# Designing a minibinder against YabA

The target is the replication initiation control protein YabA from Staphylococcus epidermidis.

Target sequence: MNRNELFERLMKLEHHVEQLTTDMSELKDLTVELVEENVALQVENENLKRLMNKTEESVETHLDKDNYKHVKTPSPSKDNLAMLYREGFHICKGELFGKHRHGEDCLLCLNVLSD

Starting binder sequence: SRLERLERELREENEALIRIQAKFLVKTGDPEEVRLIFRLYVASKRRRARREKDPEVRRVKRKVLREFREGFWDRLEEYAEEERRAAQ

Structure prediction before any mutation:
Amino acid sequence: MNRNELFERLMKLEHHVEQLTTDMSELKDLTVELVEENVALQVENENLKRLMNKTEESVETHLDKDNYKHVKTPSPSKDNLAMLYREGFHICKGELFGKHRHGEDCLLCLNVLSD
Amino acid sequence: SRLERLERELREENEALIRIQAKFLVKTGDPEEVRLIFRLYVASKRRRARREKDPEVRRVKRKVLREFREGFWDRLEEYAEEERRAAQ
């Protein structure tokens, strides 16, 4: 094995180590995100339970007539989405949801509201 | 700096969302609807932060999102009380 061939193999190995380091960093970022999501879900559940108890106290004085209407749907109501759109937010599915429109209309958002 | 401006803009956006949901909560008494919006908003912000190629910008986006998630429900209640008082 000549010196040039040895050097090339060492440089190639160094490149692979750099690639592995980059991949490990990305995986580490994803792992941190997953752990943070689990913690945030636990906090969300605790806070939602507290808010539901508070709402139950408020609504209980008026529950006798409308209690059976608390069937939850899998998607937000159009009333809530319309409030968000009116206040300048995207409501279309995907990455734009919750991004400010800065005064521009969005055909995808308007399509959501027209359904 | 540019990063400080981004951080402020992201926080203002988050605050506006919380205030909208507080108004909705007062109007409807439906915290589960607020939860749906919260989950959609967080998922979208998380995906945008992940796609950010500049590591310093990505770090700011993740920091602000974490702050938002941790404080959302307490600030929602605070703004809902403000909304109820203003309606009287």

All structures and binding effects described here are computed predictions, not measurements.

## The target's Met83 helix and neighboring loops

What does I20V+K23R+P31L do to the starting binder?

Prediction: The mutant ranks better and becomes the template, the design on which further swaps are made. In binder helix 1, Val20 keeps isoleucine's contacts with target Met83, Leu84 and Glu87 but loses Phe89. Arg23 forms a salt bridge with target Glu87, where lysine only grazed Met83. In helix 2, Leu31 settles against target Leu48, Leu51 and Met52, which proline hardly reached. Both charge pairing and hydrophobic burial may help, but their shares cannot be separated.

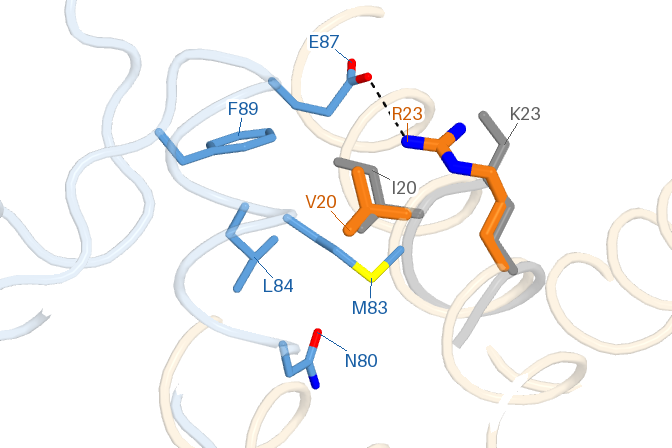
I20V and K23R near target Met83, Leu84, Glu87 and Phe89, with old side chains gray, new ones orange and target residues blue. The close-ups each come from a single predicted structure, whose polar contacts are dashed; the description keeps to bonds found in a majority of the models.

How does L36E+R51K compare with this template?

Prediction: It ranks about the same, so the template stays. In binder helix 2, Leu36 lies along target Pro74, Ser75 and Pro76, whereas glutamate meets only Pro76. Lys51 preserves arginine's salt bridge to target Glu95, suggesting that either positive side chain can serve.

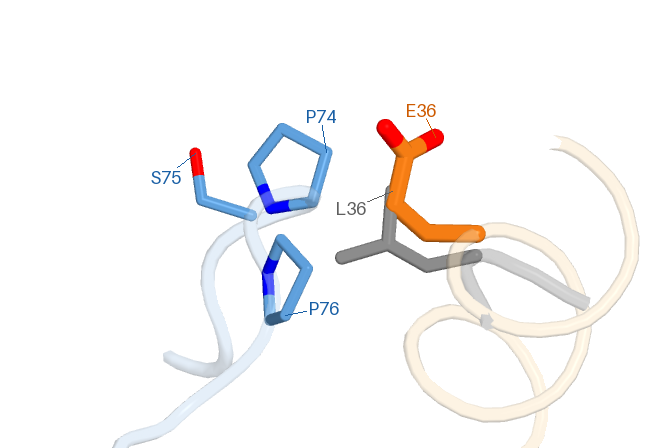
L36E beside target Pro74, Ser75 and Pro76.

What happens with Y41I?

Prediction: The effect is slightly positive, and the swap is kept. Tyr41 in binder helix 2 touches target Gly98, while isoleucine rests against Phe97 instead. A branched hydrocarbon plausibly suits that aromatic ring, although contacts also shift elsewhere, with binder Leu17 trading target Leu84 for Gly98.

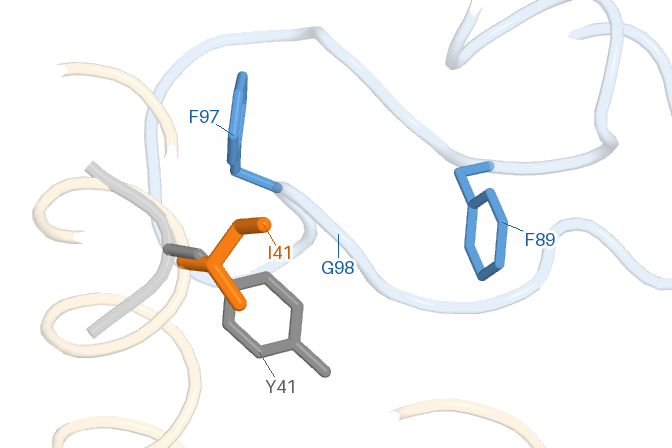
Y41I with target Phe89, Phe97 and Gly98.

How does S44W fare?

Prediction: It ranks worse and is dropped. Ser44 in binder helix 2 hydrogen-bonds to the backbone of target Glu95 and Phe97. Tryptophan touches both residues and Gly94 but makes neither bond. This loop appears to prefer a small hydroxyl partner to a bulky ring.

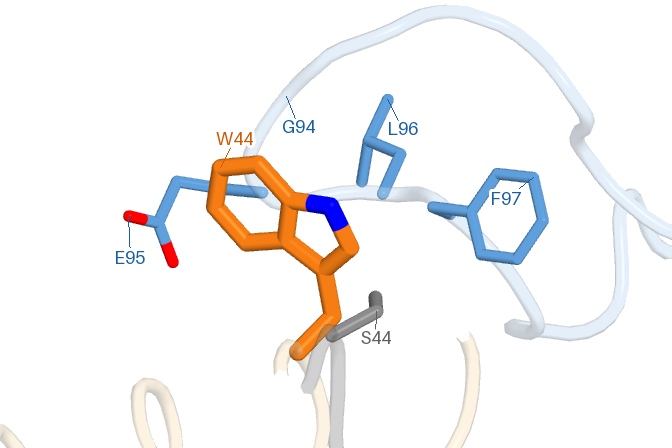
S44W beside the target loop from Gly94 to Phe97.

## The target's helical surfaces and the interface rim

What is the effect of R11F+E70L?

Prediction: It is positive, and both swaps enter the template. Position 11 in binder helix 1 has no lasting target contact as either residue. Glu70 in helix 3 also has none, but leucine there reaches target Ala40 and Val43. Covering these small nonpolar side chains is the likelier explanation, though E70L is not tested alone.

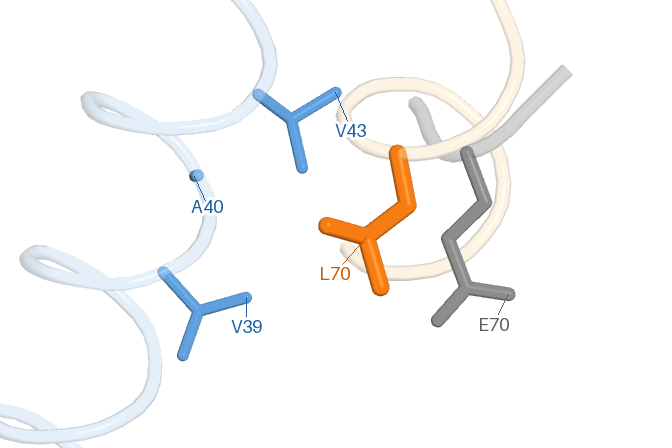
E70L with target Val39, Ala40 and Val43.

Where does V20I+R23K+D30S rank?

Prediction: About level with the template, which is retained. Binder Ile20 regains target Phe89, but Lys23 loses arginine's salt bridge to target Glu87. In a binder loop, Ser30 gives up aspartate's bridge to target Lys72. The added nonpolar contact may offset the lost charge pairs, or each may matter little.

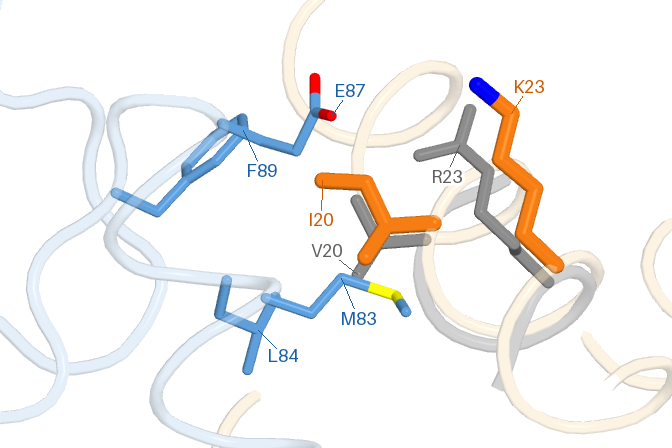
V20I and R23K near target Met83, Leu84, Glu87 and Phe89.

What comes of E32A+Y79F?

Prediction: The mutant ranks slightly better and becomes the template. Neither binder position, 32 in helix 2 or 79 in helix 3, touches the target consistently before or after. Elsewhere, binder Arg35 gains a salt bridge to target Glu44, while bridges to target Lys72 and Lys54 disappear. The contacts do not explain this small gain.

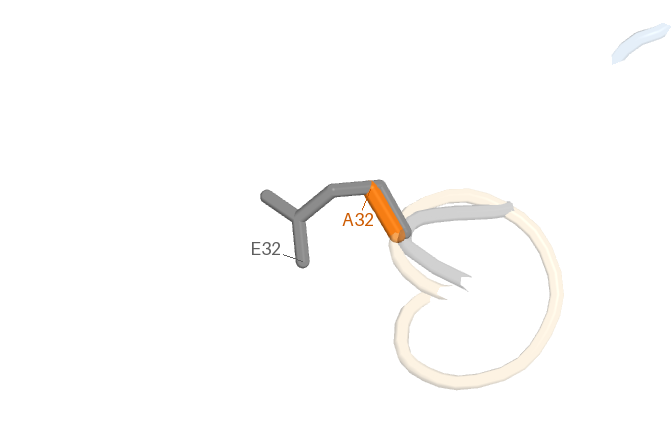
E32A, with no target residue close enough to be drawn.

## Around target Glu95 and Glu44

How does the template respond to R23Y+R51W?

Prediction: The effect is negative, so both arginines stay. Binder Tyr23 still meets target Met83 but cannot form the salt bridge to Glu87. Binder Trp51 remains against target Glu95, with a hydrogen bond replacing its salt bridge. Removing positive partners from these acidic residues is a plausible cause, though neither swap can be blamed individually.

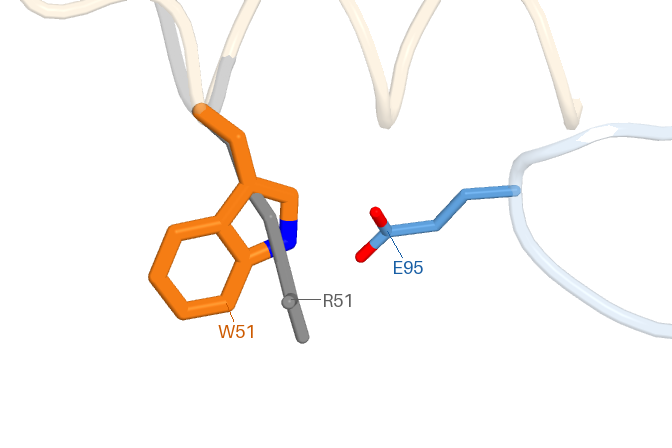
R51W beside target Glu95.

What does R47S change?

Prediction: The ranking is essentially unchanged, and the swap is not adopted. Arg47 in binder helix 2 leans on target Glu95 without a salt bridge in this template. Serine keeps that contact and adds a hydrogen bond, so a long, charged side chain seems unnecessary here.

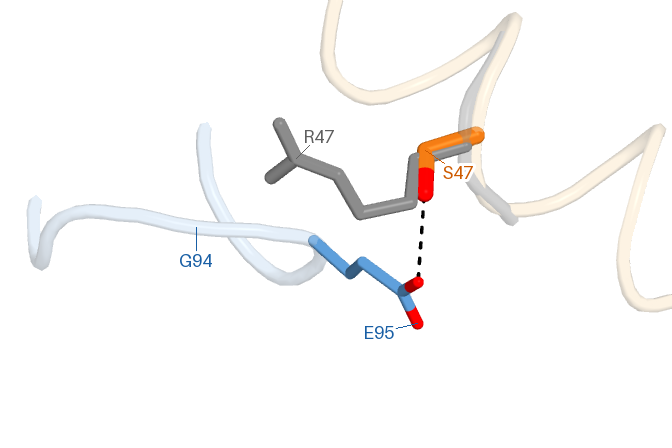
R47S with target Gly94 and Glu95.

How does L36V+R39Y+W73M fare?

Prediction: This mutant ranks worse and is set aside. Binder Val36 keeps leucine's contacts with target Pro74, Ser75 and Pro76. Also in helix 2, Tyr39 loses arginine's salt bridge to target Glu44 and finds no regular partner. In helix 3, Trp73 spans target Glu44, Asn47, Leu48 and Leu51, while methionine reaches only Asn47 and Leu51. The reduced coverage, the lost charge pair or both could be responsible.

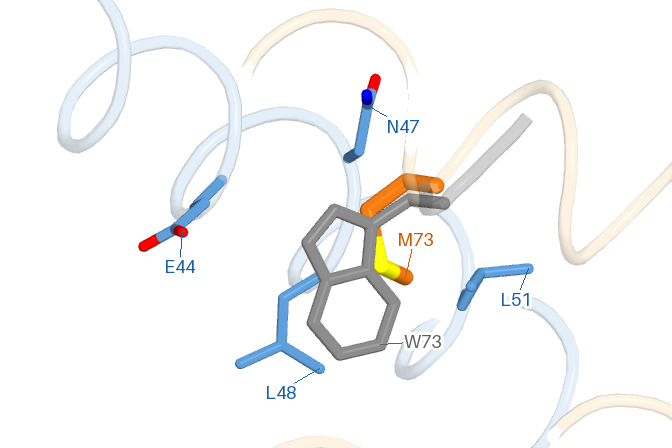
W73M with target Glu44, Asn47, Leu48 and Leu51.

What follows from F11E+A32E+F38Y?

Prediction: The effect is neutral, leaving the template as it is. Binder positions 11 and 32 still lack stable target contacts, and Tyr38 in helix 2 meets target Glu44 as phenylalanine does. Binder Arg35 and Arg39 both lose their salt bridges to that glutamate, which suggests these pairs are not essential.

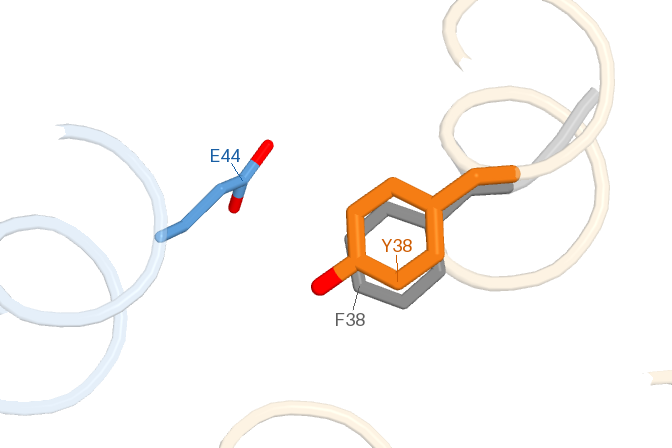
F38Y beside target Glu44.

## The target's Pro76 and Phe97 loops

What does E33Q do?

Prediction: It ranks slightly better and is carried forward. Glu33 in binder helix 2 touches target Pro76, Ser77 and Asn80 and hydrogen-bonds to the Ser77 backbone. Glutamine loses Asn80 but keeps that bond and adds one to the Ser75 backbone. Its amide can donate hydrogen bonds as well as accept them, which may explain the modest benefit.

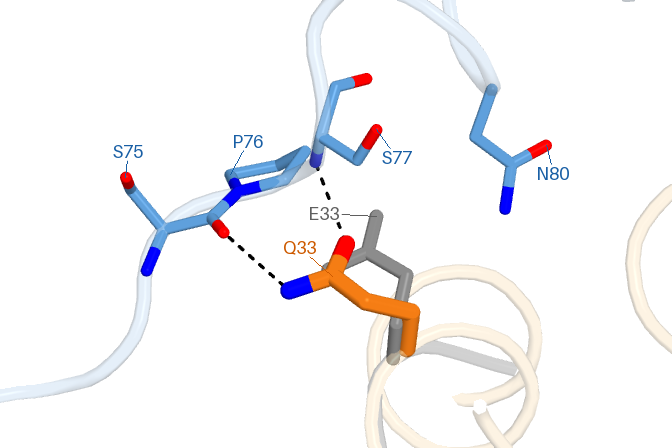
E33Q with target Ser75, Pro76, Ser77 and Asn80.

How does Q33L+I41W compare?

Prediction: It ranks about the same, and neither swap is kept. Binder Leu33 stays against target Pro76 and Ser77, but its side chain cannot hydrogen-bond to their backbone. Binder Trp41 extends beyond isoleucine's partner, target Phe97, to Leu84, Phe89 and Gly98. Broader packing might compensate for the missing bonds, but brings no net predicted gain.

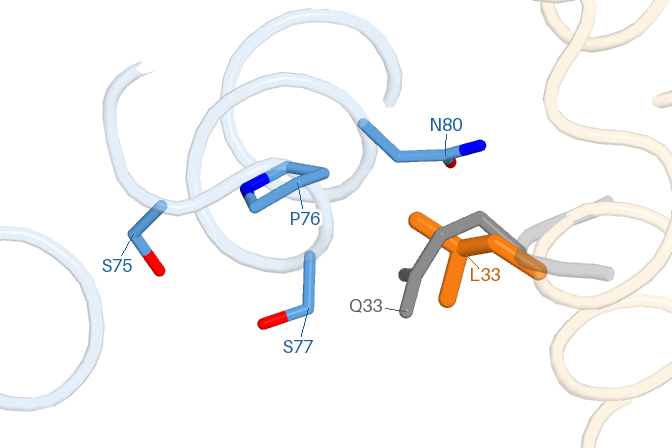
Q33L near target Ser75, Pro76, Ser77 and Asn80.

What is the effect of K27Q+Q33E+I41L?

Prediction: There is no appreciable change, and the template stands. In binder helix 1, Gln27 just brushes target Met83, where lysine had no persistent contact. Binder Glu33 exchanges the hydrogen bond to target Ser75 for one to Asn80, and Leu41 meets target Phe97 as isoleucine does. The tie is consistent with any preference for glutamine at binder position 33 being small.

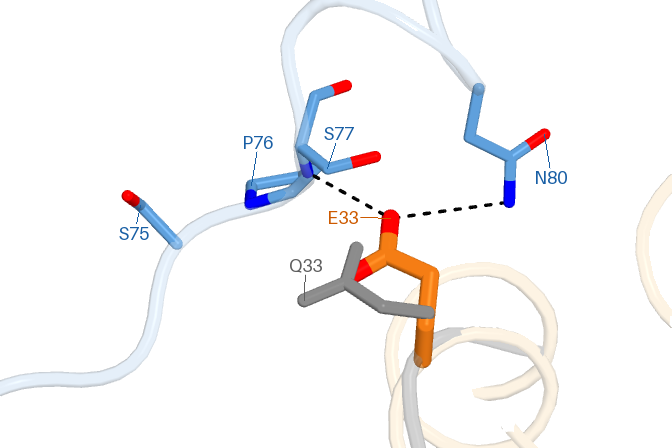
Q33E beside target Ser75, Pro76, Ser77 and Asn80.

## The whole interface

The best design carries R11F+I20V+K23R+P31L+E32A+E33Q+Y41I+E70L+Y79F. It ranks far better than the starting binder, and its interface is predicted with moderate confidence.

Final binder sequence: SRLERLERELFEENEALIRVQARFLVKTGDLAQVRLIFRLIVASKRRRARREKDPEVRRVKRKVLREFRLGFWDRLEEFAEEERRAAQ

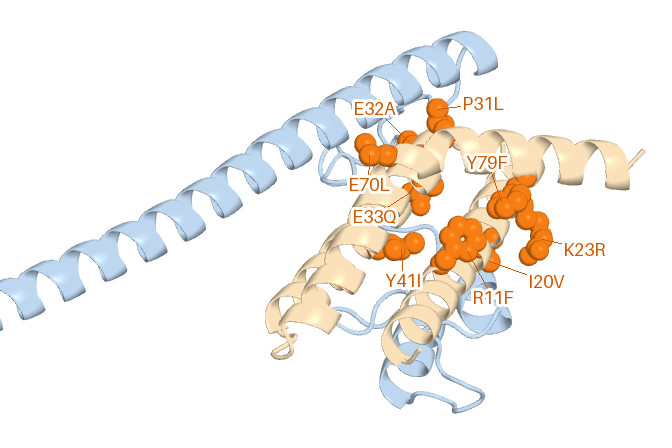
The final complex, with the target pale blue, the binder pale orange and side chains that differ from the start as orange spheres.

What does YabA want from a binder?

The predictions favor nonpolar side chains over several target patches. Binder Leu31 and the broad ring of Trp73 cover the surface around target Leu51, while binder Leu70 covers target Ala40 and Val43. Binder Val20 and Phe24 meet the Met83 helix, and Ile41 meets target Phe97. Positions 20 and 41 appear to accept other hydrophobic residues. Much of this evidence comes from combined swaps, and Phe24 is never varied.

At the target's loops, the predictions favor hydrogen bonds to the backbone, from a small serine at binder position 44 and, more weakly, from glutamine at 33. They also favor positive charge opposite target Glu87 and Glu95, supplied by arginine at binder position 23 and arginine or lysine at 51.

The changes to avoid, on these predictions, are bulky tryptophan at binder position 44, aromatic replacements for Arg23 and Arg51 together, and the combination L36V+R39Y+W73M, which reduces contact with the target helix around Glu44 and Leu48.